# Mutating a nanobody against a Legionella coiled-coil protein

A glutamine set among leucines marks the helical face examined here on the target, a coiled-coil protein from Legionella. Histidines and charged side chains lie around it.

Target sequence: MSVINIKPISEIYLRVRGELKLLKIALVKKDLKKIMRHRTTLHSLTTDFEISLKNNEKDLLIHYRIKEASKSLLMLVQSTLHTASHYLSMNLSCL

Starting nanobody: QVQLVESGGGLVQPGRSLRLSCAASGYDISTRVSAWYRQAPGKQRELVASIWISGLTIYADSVKGRFTISRDNGKNTVYLQMNSLKPEDTAVYYCNVGGGDYWGQGTQVTVSS

The two are predicted to dock like this:
């Protein structure tokens, strides 16, 4: 269980935020290919983040701020994924 | 093929309760976030509640304390318990899994005296 090369939660958190920013940029530019790519990567990184939270939950229970920051990040992820999925639904169905 | 079937909607009086169910087939709901959205006439679709693989739950401010999202991974089903219903909860409720990948057809909830 203790592995020296396990990425810390802060690194995964920052990667999720970075991918979220890239997806938001792709949405503004209406770049369909990048929206699809960044959405897929964001799903994967968010899954990694959730697994890290669960594996470390006993260490995190004494840090209420970390749990609330994680909920805030996941709310932003869900909102942005919803926008992306709606955009793709509208633009992948032929006019 | 992924199918989501919502049920449990209806017409109820204010203050009453409803329980929505979303039964999934062709997709394992334990692998990604599951959510309920709603859309009232003339309004944008909005998140009501989500349940994440970690067990974290997130609620819209307007439903906190009244609604509870849950899931039964063995039945591959997501639930929304809606208590103390108000007329402003009137909407079509949609089940969503995979962060927008799969949507149900929606179930109407009407809260009216």

All structures and outcomes are computed predictions, and none has been confirmed by experiment. Numbering is sequential along each chain rather than by an antibody scheme.

In the starting design, the first lead, the binder's CDR2 loop meets that glutamine, Gln78, through Ser50 and Trp52, while the backbones of Ile53 and Ser54 hydrogen-bond to target Glu50. Framework residues Tyr37 and Trp103 rest against target His82.

## 1. T57S

Binder Thr57, in CDR2, only grazes target Lys71. Predicted binding is essentially unchanged with serine, and the current lead stays. Ser57 makes the same marginal contact, suggesting that the threonine methyl group contributes little.

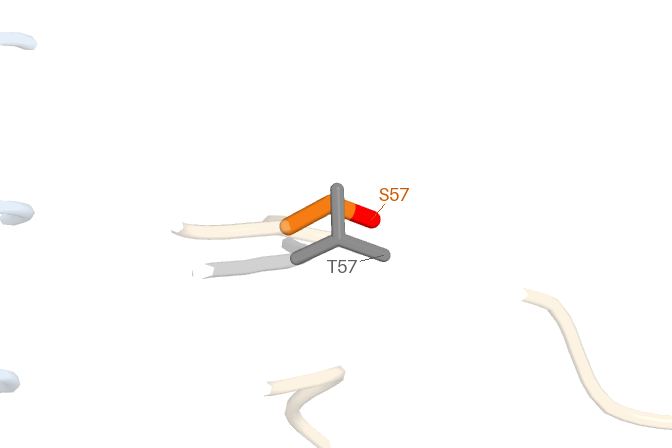
T57S, with the old side chain gray and the new one orange; target residues, blue in other close-ups, are too distant to appear. The close-ups each come from a single predicted structure, whose polar contacts are dashed; the discussion ignores those that don't recur across predictions.

## 2. G99S, G100P and D101A

In the binder's CDR3, Gly99 lightly touches target His43 and Leu81, Gly100 brushes target Ser85, and Asp101 forms a salt bridge with target Arg39. The mutant ranks worse. Ser99 lies against His43, but Pro100 and Ala101 hold no stable contact, and binder Ser54 stops packing against target Glu50. Proline may restrict the loop unfavorably, although its effect cannot be separated from the others.

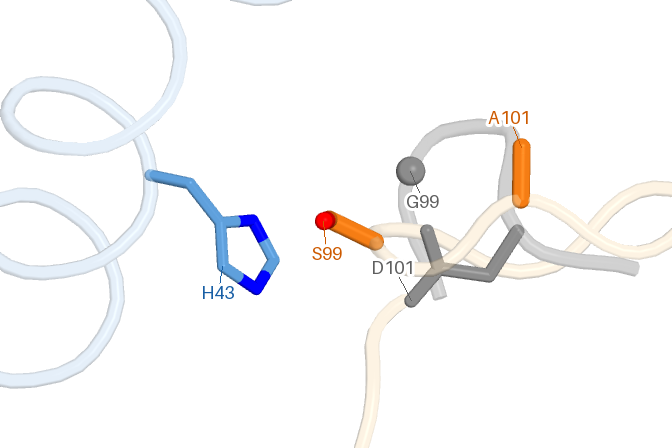
G99S and D101A near target His43, with the old binder laid onto the new pose.

## 3. R32N, I58T and G99E

Binder Arg32, in CDR1, rests on target His43; Ile58, in CDR2, covers target Leu74 and Met75; and Gly99 lies near target His43 and Leu81. Predicted binding is sharply reduced, and the nanobody cannot be placed reliably. Added polarity beside these hydrophobic target residues is a plausible cause, but no single mutation can be blamed.

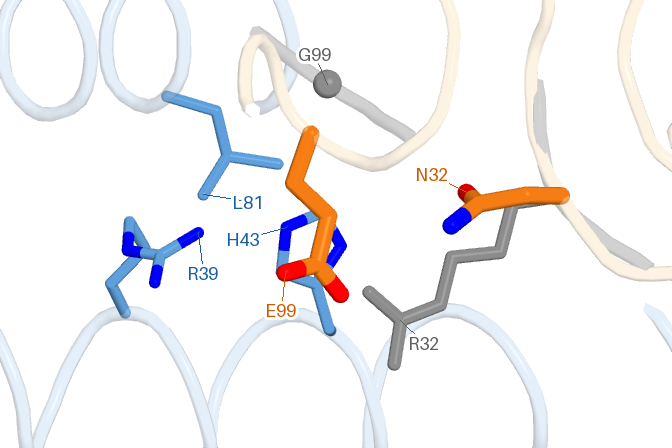
R32N and G99E laid onto the earlier pose, with target Arg39, His43 and Leu81.

## 4. D101E

This mutation lengthens binder Asp101, the partner of target Arg39, by one methylene group. The mutant ranks about level with the current lead and is not kept. Glu101 forms the same salt bridge, so either acid appears to fit.

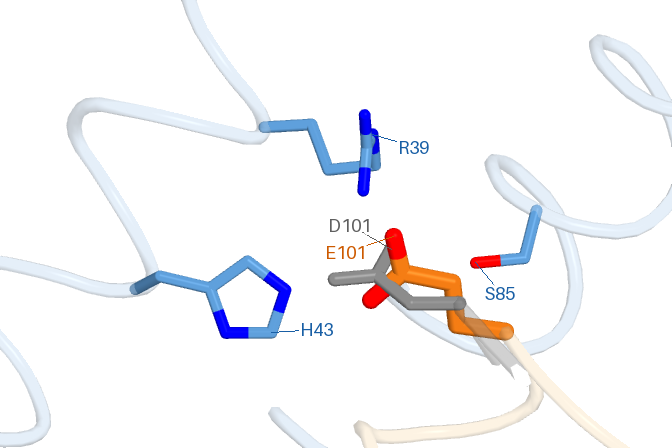
D101E with target Arg39, His43 and Ser85.

## 5. S50T, G98T and G100P

Binder Ser50 hydrogen-bonds to target Gln78, while CDR3 residues Gly98 and Gly100 skim target His43 and Ser85, respectively. The combination ranks far worse and yields no dependable bound structure. A branched side chain may crowd Gln78, or CDR3 may need the backbone freedom of these glycines.

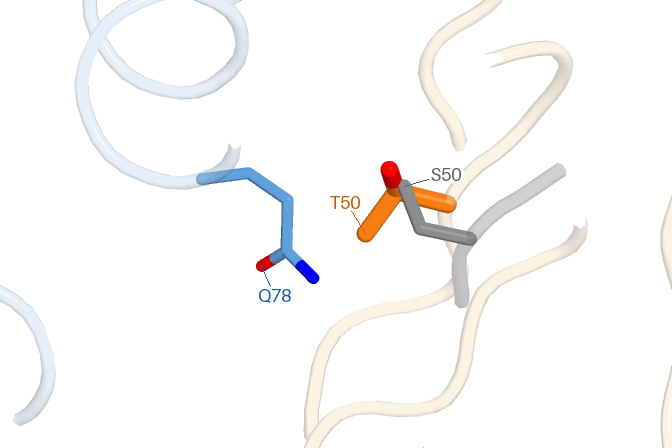
S50T beside target Gln78.

## 6. R32G, W52Y and D101E

Binder Trp52 spans target Thr46, Glu50, Leu74 and Gln78, while Arg32 meets target His43 and Asp101 pairs with target Arg39. Predicted binding is greatly reduced, leaving the binder's position uncertain. Because D101E alone is neutral, suspicion falls on R32G, W52Y or the combination. Glycine could loosen CDR1, and tyrosine could put a hydroxyl in a poorly suited spot.

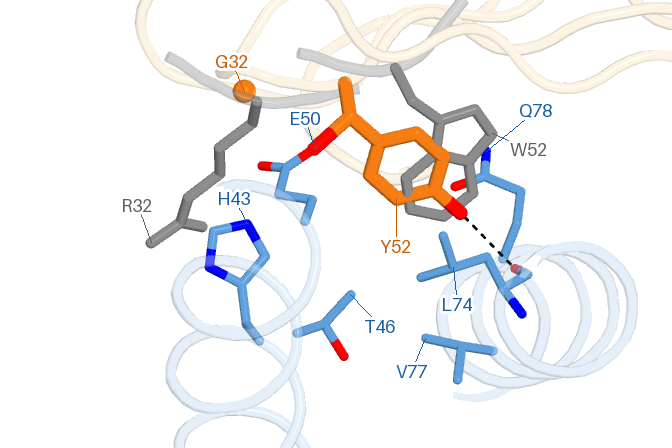
W52Y and R32G with target His43, Thr46, Glu50, Leu74, Val77 and Gln78.

## 7. I53F

Binder Ile53, in CDR2, leans on target Glu50 and hydrogen-bonds to it through the backbone. Phenylalanine leaves predicted binding about the same, so the current lead stands. The ring packs against target Thr47 and Ile51 instead, while the backbone bond survives. That bond may matter more than the side chain's identity.

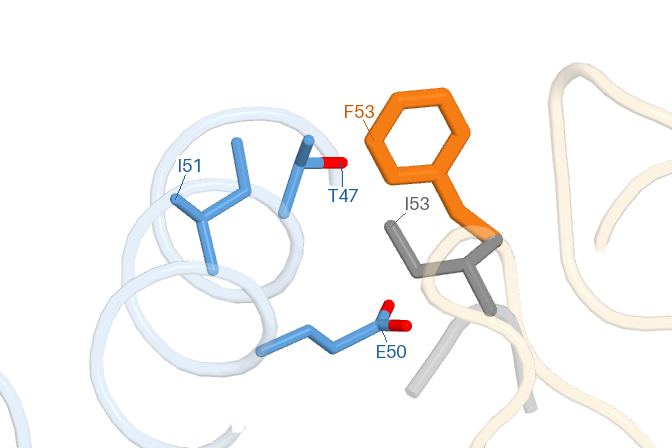
I53F with target Thr47, Glu50 and Ile51.

## 8. G99Y

Lacking a side chain, binder Gly99 makes only glancing contact with target His43 and Leu81. Predicted binding is improved with tyrosine, and this mutant becomes the current lead. Tyr99 packs against target His43, Gln78 and Leu81 and adds a backbone hydrogen bond to target Ser85. Its broad ring probably fills space that glycine leaves empty, on a surface mixing polar and hydrophobic groups.

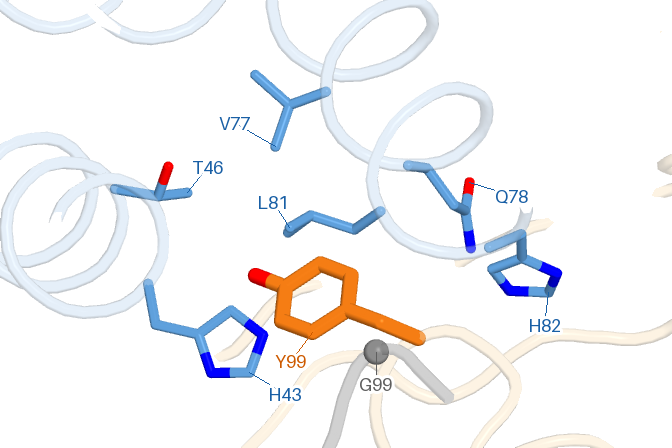
G99Y with target His43, Thr46, Val77, Gln78, Leu81 and His82.

## 9. V33L, S54K and Y99M

Binder Val33, in CDR1, grazes target Gln78. Ser54 hydrogen-bonds to target Glu50 and touches target Leu53, and Tyr99 covers the patch just described. The mutant ranks worse than the current lead.

Leu33 now presses on Gln78, whereas Met99 loses that contact and keeps the others. Lys54 retains the backbone bond to Glu50 but not serine's side-chain bond, and binder Ile53 and Leu56 lose packing. Removing the serine hydroxyl and the aromatic ring may together outweigh the new contacts.

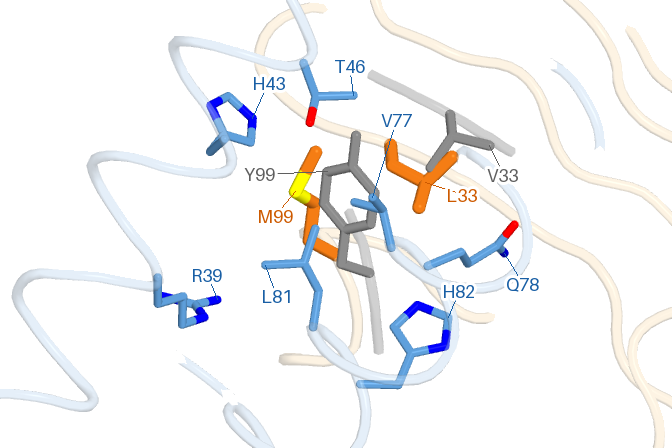
Y99M and V33L with target Arg39, His43, Thr46, Val77, Gln78, Leu81 and His82.

## 10. V33L, I58D and N96T

Binder Val33 sits at the edge of target Gln78, Ile58 now lies against target Lys71 and Met75, and Asn96, in CDR3, hydrogen-bonds to target His82. Together the mutations reduce predicted binding. Leu33 again reaches Gln78 and Asp58 keeps both neighbors, but the bond to His82 disappears, as does one from binder Asp101 to target Ser85. These losses, or the cost of placing a carboxylate against methionine, could be responsible.

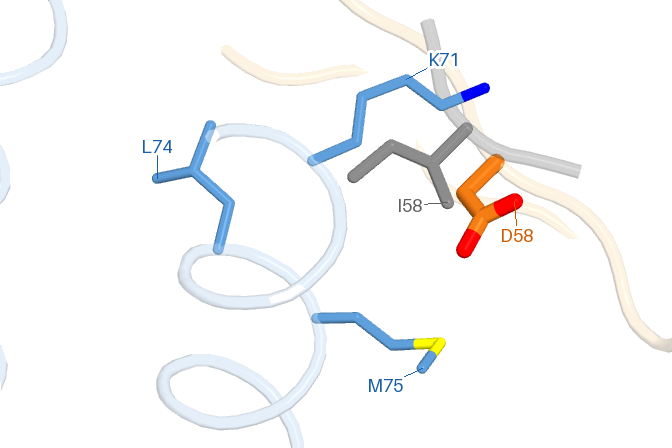
I58D with target Lys71, Leu74 and Met75.

## 11. W52F

In the current lead, binder Trp52 contacts target Glu50, Leu74 and Gln78. The phenylalanine mutant ranks better, and W52F is carried forward with G99Y. Phe52 keeps Glu50 and Leu74, while framework Leu47 picks up Gln78 and binder Asp101 loses its bond to target Ser85. The contacts do not clearly explain the gain. A compact ring, without tryptophan's bulk or tyrosine's hydroxyl, may simply seat more easily.

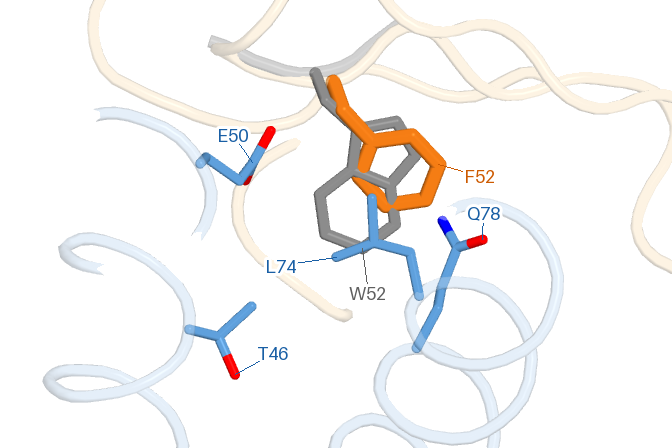
W52F with target Thr46, Glu50, Leu74 and Gln78.

## 12. I53V, S54T and Y99L

Binder Ile53 and Ser54 both hydrogen-bond to target Glu50, and Tyr99 lies across target His43, Gln78 and Leu81. Predicted binding is reduced. Val53 and Thr54 lose their bonds to Glu50 and touch target Lys54 instead. Leu99 trades Gln78 for target Thr46 and gives up the backbone bond to target Ser85, while binder Asp101 loses its salt bridge. The disrupted Glu50 bonds and the missing ring are both plausible causes.

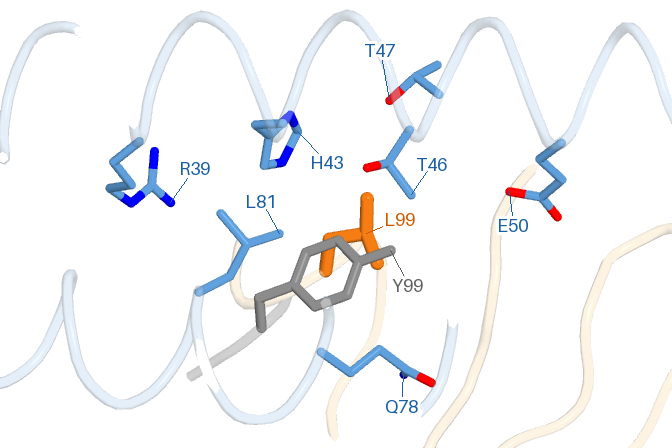
Y99L with target Arg39, His43, Thr46, Thr47, Glu50, Gln78 and Leu81.

## 13. F52G, L56E and I58T

Along the binder's CDR2, Phe52 meets target Glu50 and Leu74, Leu56 meets target Lys67 and Lys71, and Ile58 meets target Lys71 and Met75. This mutant ranks far worse, with no trustworthy placement on the target. The mutations together strip much of the loop's hydrophobic surface, which probably outweighs any attraction between Glu56 and the lysines.

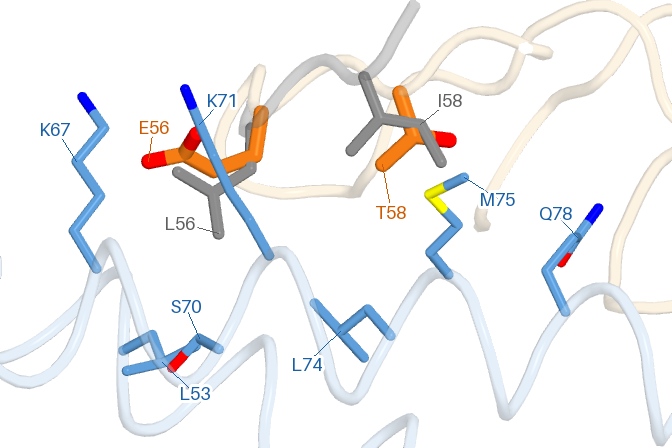
L56E and I58T with target Leu53, Lys67, Ser70, Lys71, Leu74, Met75 and Gln78.

## 14. R32K, L56Y and D101E

Binder Arg32 now only brushes target His43, Leu56 rests on target Lys67 and Lys71, and Asp101 pairs with target Arg39. Predicted binding is improved, and all three mutations enter the current lead.

Tyr56 settles against target Leu53, Lys54 and Leu74, while Lys32 and Glu101 make no lasting contact. Nearby packing rearranges, and binder Ser54 gains a hydrogen bond to the backbone of target Glu50. An aromatic ring suits the two leucines and the lysine's hydrocarbon stem, which could explain the gain, but no mutant isolates L56Y.

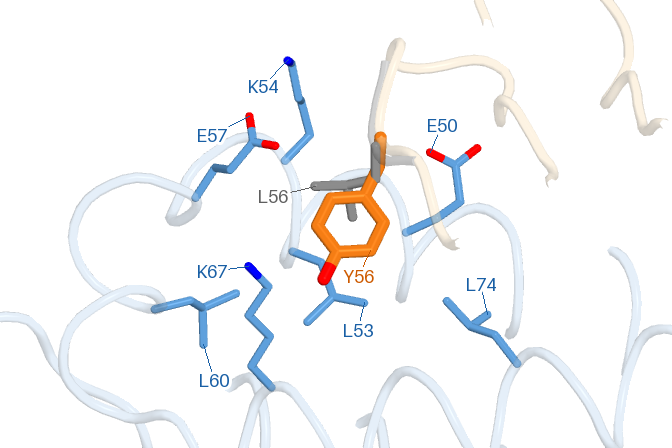
L56Y with target Glu50, Leu53, Lys54, Glu57, Leu60, Lys67 and Leu74, the old binder laid onto the new pose.

## 15. A35S

Binder Ala35, in CDR1, scarcely reaches target Gln78. With serine, the design ranks worse. Ser35 gains a hydrogen bond to Gln78, so the contacts alone do not account for the result. The bond may fail to repay the cost of removing water from the hydroxyl.

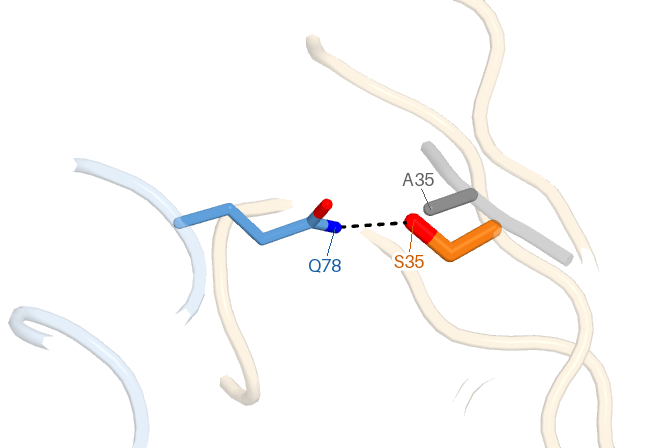
A35S beside target Gln78.

## 16. I53Y

Binder Ile53 now holds target Glu50 through its backbone alone. Predicted binding is effectively unchanged, and the mutation is not adopted. Tyr53 preserves the bond and adds contact with target Ile51, again suggesting that a larger side chain offers little here.

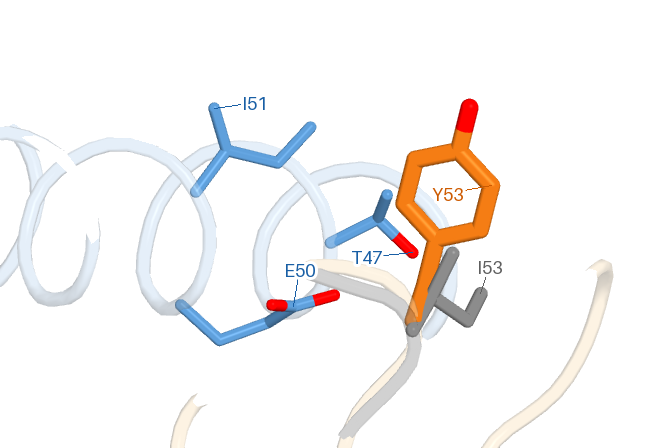
I53Y with target Thr47, Glu50 and Ile51.

## The resulting design

Mutant 14 is the best overall, carrying R32K, W52F, L56Y, G99Y and D101E. It ranks far better than the starting nanobody, and its interface is predicted with confidence.

Final sequence: QVQLVESGGGLVQPGRSLRLSCAASGYDISTKVSAWYRQAPGKQRELVASIFISGYTIYADSVKGRFTISRDNGKNTVYLQMNSLKPEDTAVYYCNVGYGEYWGQGTQVTVSS

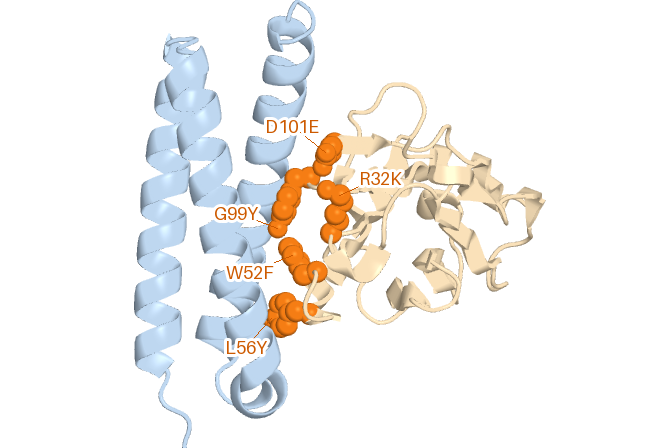
The whole final complex, with the target pale blue, the binder pale orange and side chains that differ from the start as orange spheres.

## What this target wants from a binder

The predictions favor aromatic side chains across this helical face. Binder Tyr99 covers target His43, Gln78 and Leu81, and in the final complex Phe52 covers target Glu50, Leu74 and Gln78. Single mutations support both choices. Binder Tyr56 and a hydrophobic Ile58 extend the packing around Leu74, though their support comes only from combined mutations.

Polar contacts complete the modelled interface. Binder Ser54 and the backbone of Ile53 hold target Glu50, and Ser50 bonds to target Gln78. Binder Tyr37, Asn96, Gly100 and Trp103 surround target His82. Framework Asp61 and Lys64 form salt bridges with target Lys71 and Glu68, respectively, whereas the bridge to target Arg39 appears dispensable.

Binder position 53 tolerates aromatic rings, and position 57 accepts serine. The predictions disfavor serine at 35, along with combinations that make CDR2's hydrophobic residues polar, replace Ser54 and Tyr99 together, or put proline at 100.